# A minibinder against a META domain protein from Ideonella

The target, a META domain-containing protein from Ideonella, offers a surface of strands and loops, with arginines bordering a largely uncharged patch. A 77-residue minibinder covers it.

Target sequence: MEHRPLRGTYWKVVELGGAKVAVSDRVQEPHLNFSASELRVSGSSGCNRLMGSFEHQGAALKFGPLAGTRMACLEPALASQEQQIFTQLQRVRSYRIHGDDLALLDATGQVSLKLQSVMLR

Starting binder: GIVEEFEYQNITFKEFVKSVKRFKEYFDLITEKDLKKAKKLVKKNKKYAKYETEDFTLIFRPKGDKMTVNILLYKEN

This is the structural model for those sequences.
Amino acid sequence: MEHRPLRGTYWKVVELGGAKVAVSDRVQEPHLNFSASELRVSGSSGCNRLMGSFEHQGAALKFGPLAGTRMACLEPALASQEQQIFTQLQRVRSYRIHGDDLALLDATGQVSLKLQSVMLR
Amino acid sequence: GIVEEFEYQNITFKEFVKSVKRFKEYFDLITEKDLKKAKKLVKKNKKYAKYETEDFTLIFRPKGDKMTVNILLYKEN
């Protein structure tokens, strides 16, 4: 089984803290892109774009400070989800990839986020 | 007018400088001279510092050794 690379892949956020993410046609789907050429991450928390740095060595992964844009997030559930995405990303210390599935893990090895590549067949 | 606002939470000044350099496509108007001046303002003002130019504004809200930083970018129409 071939696994998607962490970097250069579009990763859709599908679970956050063990619960499926809410989707809405009014905002962009939450997602992450790890740059193939630089230690930069970018994406969306839903209502806003996010960007920042990361470090990775083997399975170890840690985000540096993250910036978000300041667009109004009118739906309270999406605003809460957005804040949870930022919070959970800061807890990440490692990752695993199995096929098209990415799990971002905290320091205890528990899953903080699950993501999927959208370029599946 | 204001084109885009970015916000960092819980960031040190050193980390902020690194991020500005890492994302030059957004922050190329922020020079080293600007960052030196902003550092002095943050040291002088322990609760709130604002560094304004014609092209951008930096707002710092220190809390301990970390801070919230807002970056307001302006562009010609």

The binder's first strand pairs with the backbone of target G68 and R70. Its first helix and the following loop lie over target P65, R40 and M51. The structures are modeled, so read every effect on binding as a prediction, not a measurement. Each mutant is built on the running best and compared with it, and all mutations are in the binder.

## E7Q and D28G

This pair is predicted to make the binder stickier toward the target. On the first strand, Q7 keeps the backbone hydrogen bond to target G68 and trades glutamate's salt bridge with target R70 for a hydrogen bond. Loop position 28 has no lasting contact before or after. Either mutation could be responsible, and both are carried forward.

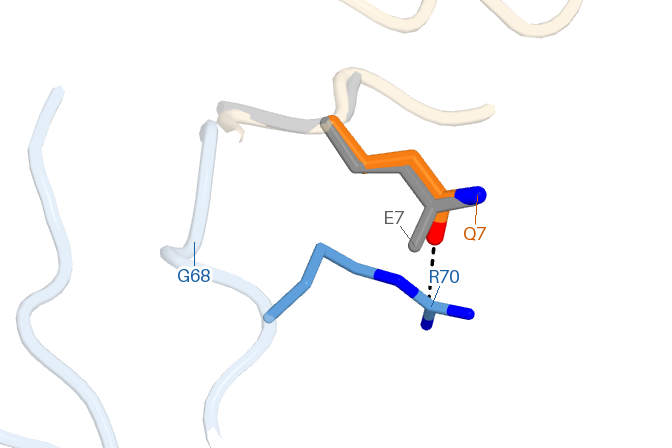
E7Q beside target G68 and R70, with the old side chain gray, the new one orange and target residues blue. Here and below, any dashes link polar atoms that lie close in one sampled model; the discussion ignores those that don't recur across predictions.

## Y8L and Y26H

The modeled complex suggests that these mutations greatly loosen binding. Y8 spans target P65, L66 and A67, whereas leucine reaches only A67. In the loop, H26 still meets target M51 but lacks tyrosine's hydrogen bond to target R49. Both smaller side chains give something up, and either loss may matter.

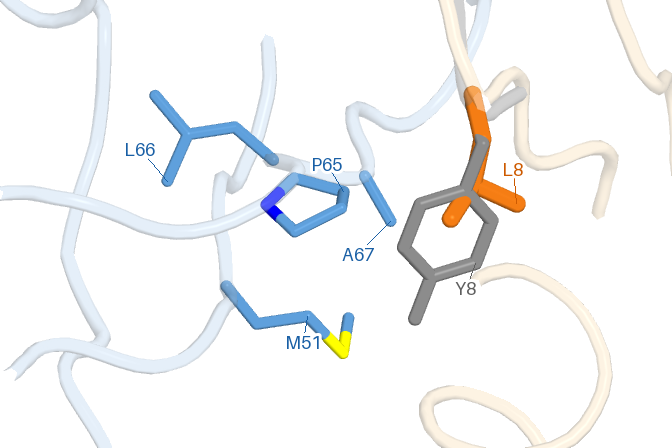
Y8L with target M51, P65, L66 and A67.

## E25T

E25T is predicted to lower affinity sharply. The loop glutamate forms a salt bridge with target R40, while the short, neutral threonine finds no stable partner. This single mutation suggests that the charge pair is valuable.

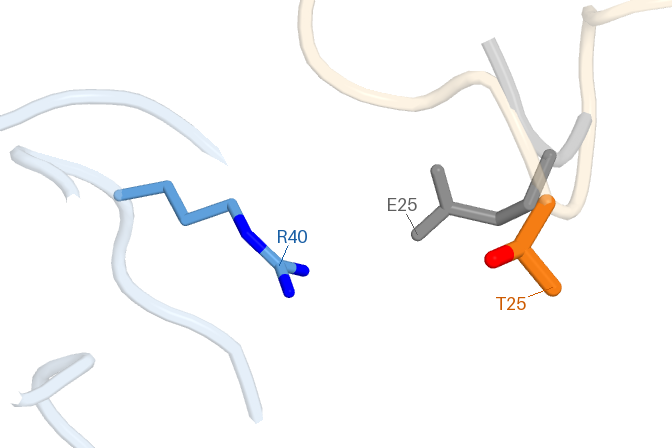
E25T near target R40.

## F6W

In the model, F6W makes the binder stickier. Phenylalanine on the first strand touches target M51 and T69. Tryptophan keeps these and adds target R49, L50, A67 and G68, so its larger ring probably fills the shallow surface more completely. It joins the running best.

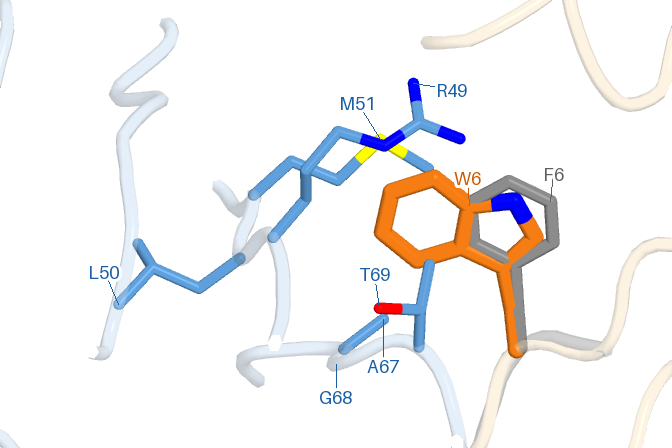
F6W with target R49, L50, M51, A67, G68 and T69.

## W6F, Q7E and R22E

Modeling suggests that this combination loosens binding considerably. F6 retreats to target M51 and T69, while E7 restores the salt bridge to target R70. On the helix, R22 rests against target R40 and S53, which glutamate only grazes. Losing tryptophan plausibly explains part of the drop.

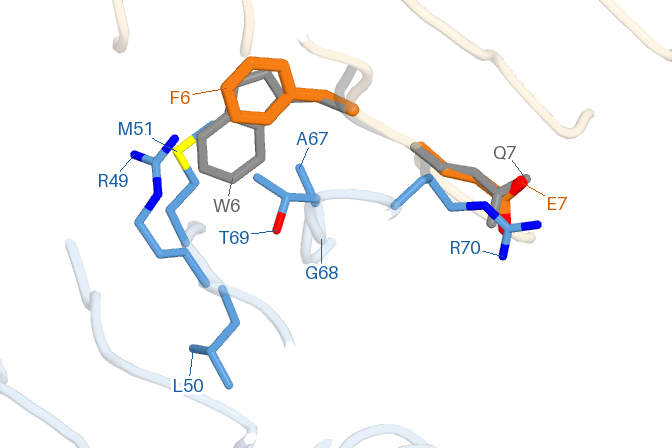
W6F and Q7E with target R49, M51, T69 and R70.

## W6F, Q7E and Y26F

This mutant is computed to have much lower affinity. Positions 6 and 7 behave as in the previous mutant. F26 lacks tyrosine's hydroxyl but keeps target M51 and also touches R49. With little lost there, suspicion falls on the shared reversions.

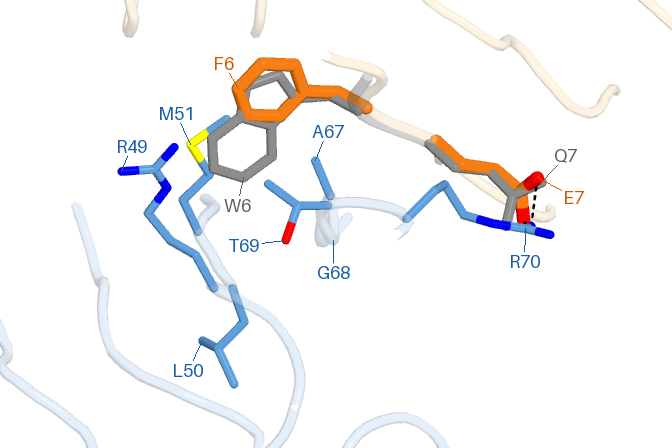
W6F and Q7E beside target M51, A67, G68 and R70.

## W6Q, Y8V and E25Q

These mutations are expected to leave the binder far less sticky. The model cannot place it reliably, so the new contacts are unknown. Removing the rings that cover target M51 and P65, along with the charge facing target R40, may strip away too much support.

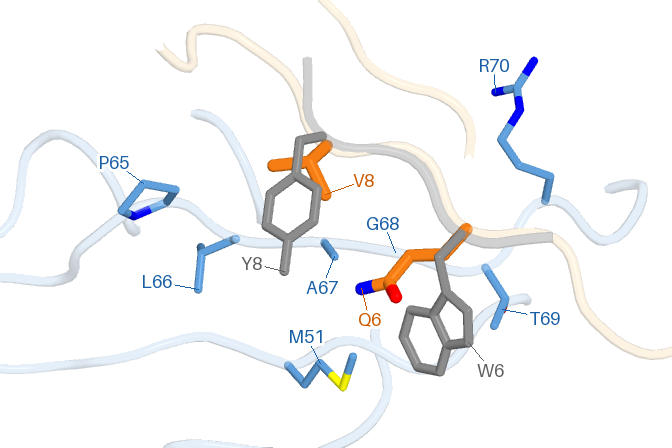
W6Q and Y8V, laid onto the earlier design's pose, with target M51, P65, A67 and T69.

## Q7K and E15A

The modeled complex points to much looser binding. K7 keeps the backbone bond to target G68 but puts a positive charge beside target R70, where glutamine makes a hydrogen bond. On the helix, alanine largely loses glutamate's contact with target P65, and binder Y8 slips off that proline too. Repulsion and poorer packing may both contribute.

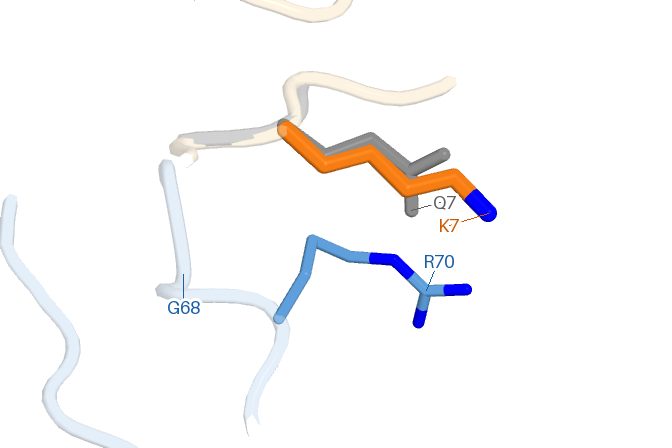
Q7K beside target G68 and R70.

## W6T and Q7Y

The prediction for this pair is a large fall in affinity. Threonine only skims the patch around target M51 that tryptophan covers. Y7 lies against target G68 and R70 and keeps the backbone pairing, but loses the side-chain hydrogen bond. A ring at position 7 apparently cannot replace one at 6.

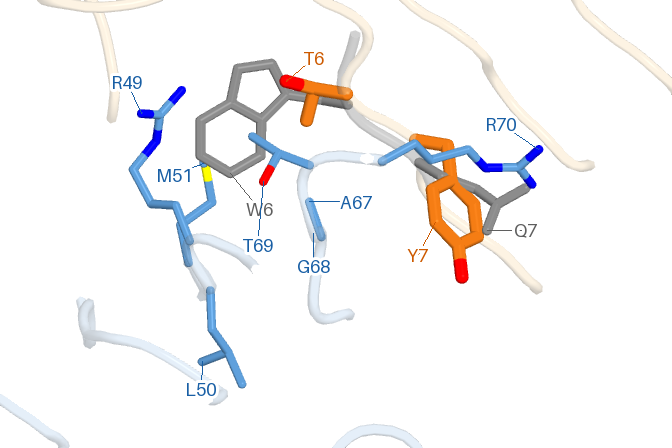
W6T and Q7Y with target R49, M51, G68, T69 and R70.

## E15V

E15V is predicted to make the binder less sticky. Both side chains touch target P65, so the contacts do not explain the result. Valine's poor fit to helices is one possibility.

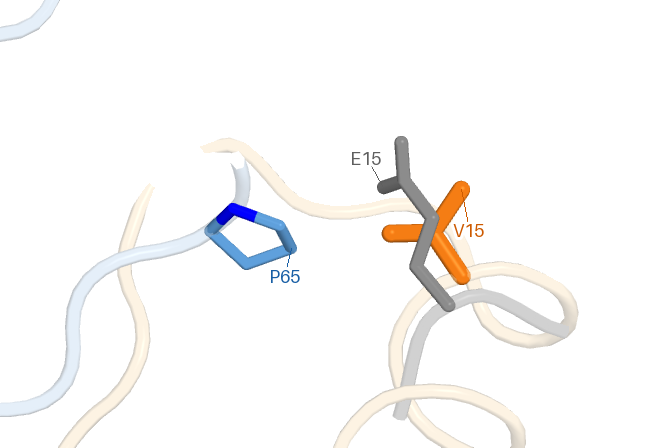
E15V against target P65.

## N70M

The model suggests that N70M loosens binding. Binder N70, on the fourth strand, only brushes target R70, and methionine makes no persistent contact. So small a change at the interface leaves the cause unclear.

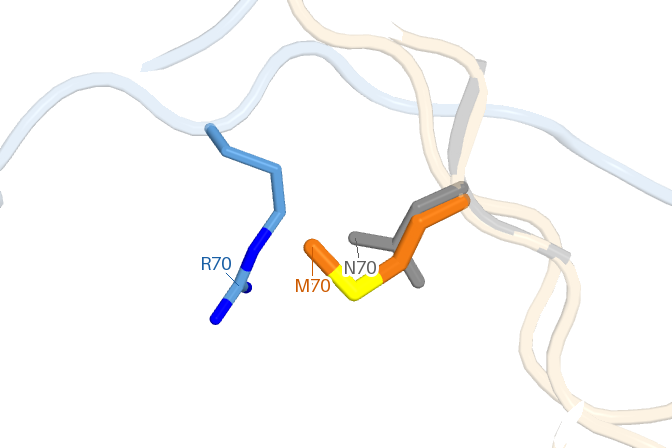
Binder mutation N70M near target R70.

## R22F, M67A and E76L

This mutant is predicted to have higher affinity. Like arginine, F22 lies against target R40 and S53, and it adds a backbone hydrogen bond to R40. A neutral ring may suit that positive neighbor better. Binder positions 67 and 76 have no steady contacts before or after. Elsewhere, binder Q9 gains a hydrogen bond to target Q83, and W6 loses target L50. No single mutation can be credited, and all three are carried forward.

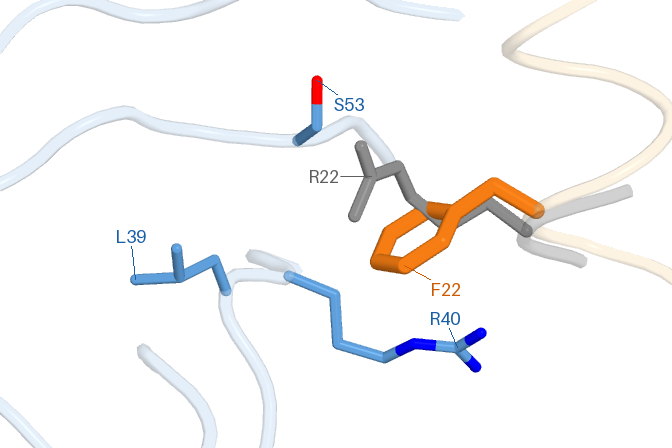
R22F with target L39, R40 and S53.

## W6R and Y26L

By prediction, this pair makes the binder much less sticky. R6 reaches target M51, A67 and T69 but loses R49 and G68, and its charge may be unwelcome near R49. L26 keeps tyrosine's contact with target M51, making position 6 the likelier cause.

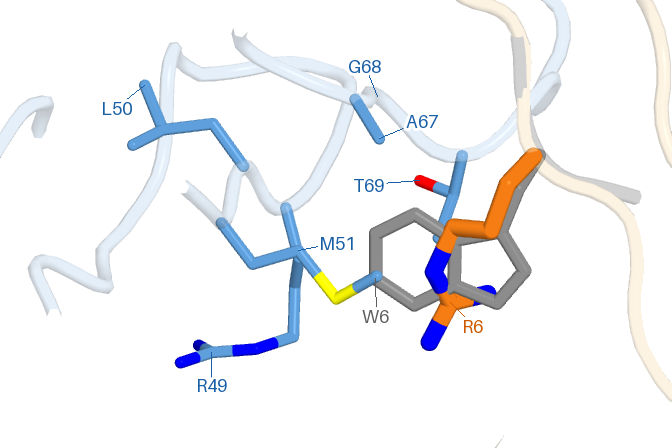
W6R with target R49, M51, A67, G68 and T69.

## Q9K, E15M and F23Y

The modeled complex indicates far looser binding. K9 still hydrogen-bonds to target Q83, and M15 still meets target P65. In the loop, Y23 keeps phenylalanine's contacts with target R40, M51 and G52 and adds hydrogen bonds to the target backbone at G52 and S53. These contacts do not account for the drop, a reminder that extra hydrogen bonds guarantee nothing.

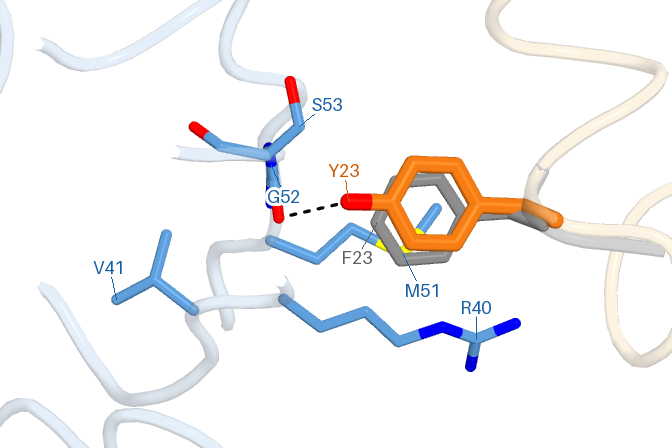
F23Y with target R40, M51, G52 and S53.

## I11R, F22L and Y26Q

Computed affinity falls steeply for this mutant. R11 retains isoleucine's contact with target P65, but L22 leaves target R40 and S53 for P65. Q26 keeps target M51 and picks up R40, which binder F23 loses. Binder Q9 and E15 also lose their partners, suggesting that the helix and loop settle less favorably.

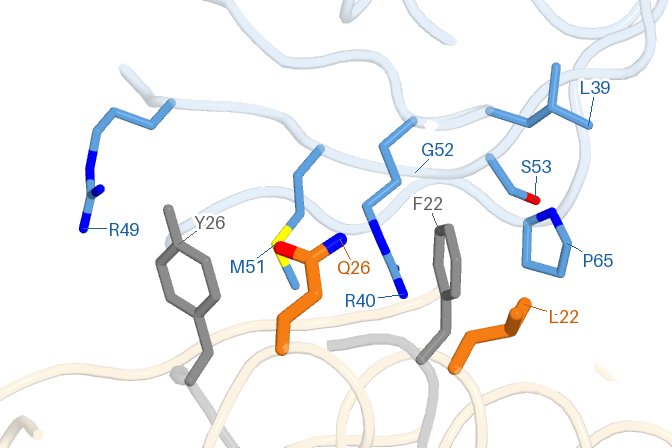
F22L and Y26Q with target R40, M51, S53 and P65.

## Y8E, F23L and F27Y

These mutations are predicted to render the binder far less sticky. No trustworthy binding position emerges. Y8E replaces the ring over target P65 with a charge, while the other two shrink or add polarity to the side chains on target M51. Any of them could contribute.

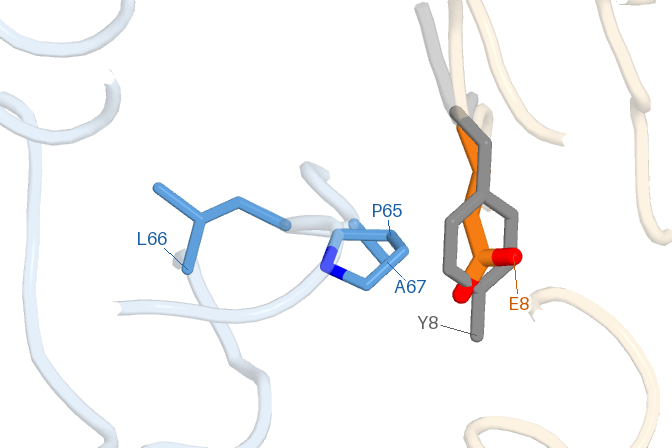
Y8E with target P65, L66 and A67.

## E4R, F22V and Y26A

Modeling suggests looser binding here. Reversing the charge at strand position 4 removes the salt bridge to target R49. V22 loses the backbone bond to target R40 but stays against R40 and S53 and adds M51 and G52, while A26 still touches M51. This repacking may soften the losses.

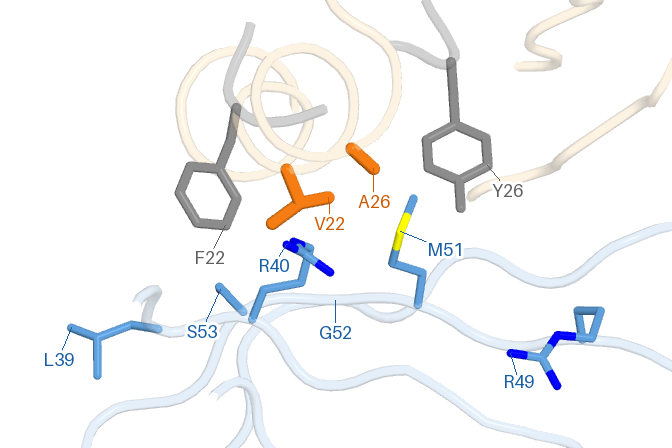
F22V and Y26A with target R40, R49, M51, G52 and S53.

## E4D and I11L

This pair is expected to lower affinity. The shorter D4 keeps the salt bridge to target R49, but L11 nearly loses target P65. Binder E5 trades its backbone bond with target R70 for a salt bridge, and binder Q9 and F22 lose hydrogen bonds. Even conservative mutations appear able to shift the fit.

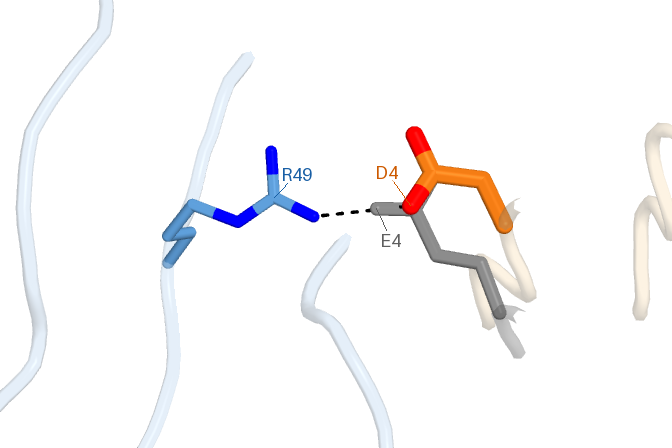
E4D beside target R49.

## E5Y, Y8S and F27R

The prediction is a far less sticky binder, with no dependable placement on the target. The mutations alter the strand residue paired with target R70, remove the ring over target P65 and put a charge where F27 meets target M51. Their effects cannot be separated.

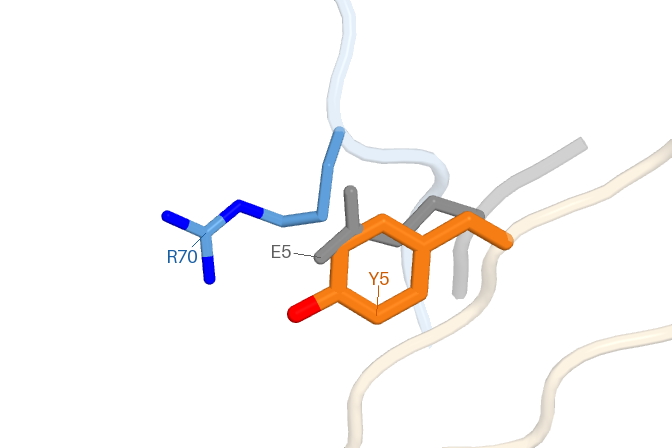
E5Y near target R70.

## What this target wants from a binder

The overall best carries F6W, E7Q, R22F, D28G, M67A and E76L. It is predicted to bind far better than the starting design, with a confidently modeled interface.

Final binder: GIVEEWQYQNITFKEFVKSVKFFKEYFGLITEKDLKKAKKLVKKNKKYAKYETEDFTLIFRPKGDKATVNILLYKLN

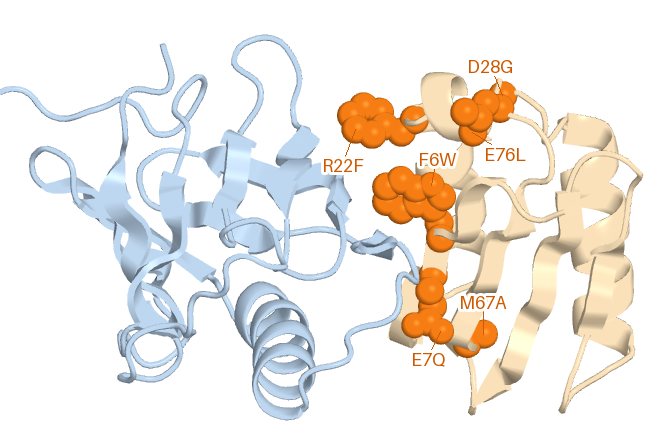
The final complex, with the target pale blue, the binder pale orange and side chains that differ from the start as orange spheres.

The predictions favor a binder strand whose positions 5 and 7 pair with the backbone of target R70 and G68. Between them belongs a broad aromatic side chain, with W6 the only gain shown by a single mutation. Binder Y8 and I11 cover target P65, helped by E15, which does better than valine. Binder F23, Y26 and F27 cover target M51, and F22 lies by target R40, although these preferences rest on combined mutations.

At the edges, the models favor an acid at binder position 25 for target R40, and probably one at position 4 for target R49. Beside target R70, neutral Q7 serves well. The predictions argue against shrinking the interface rings, removing the charge of E25, or placing positive side chains next to the target's arginines.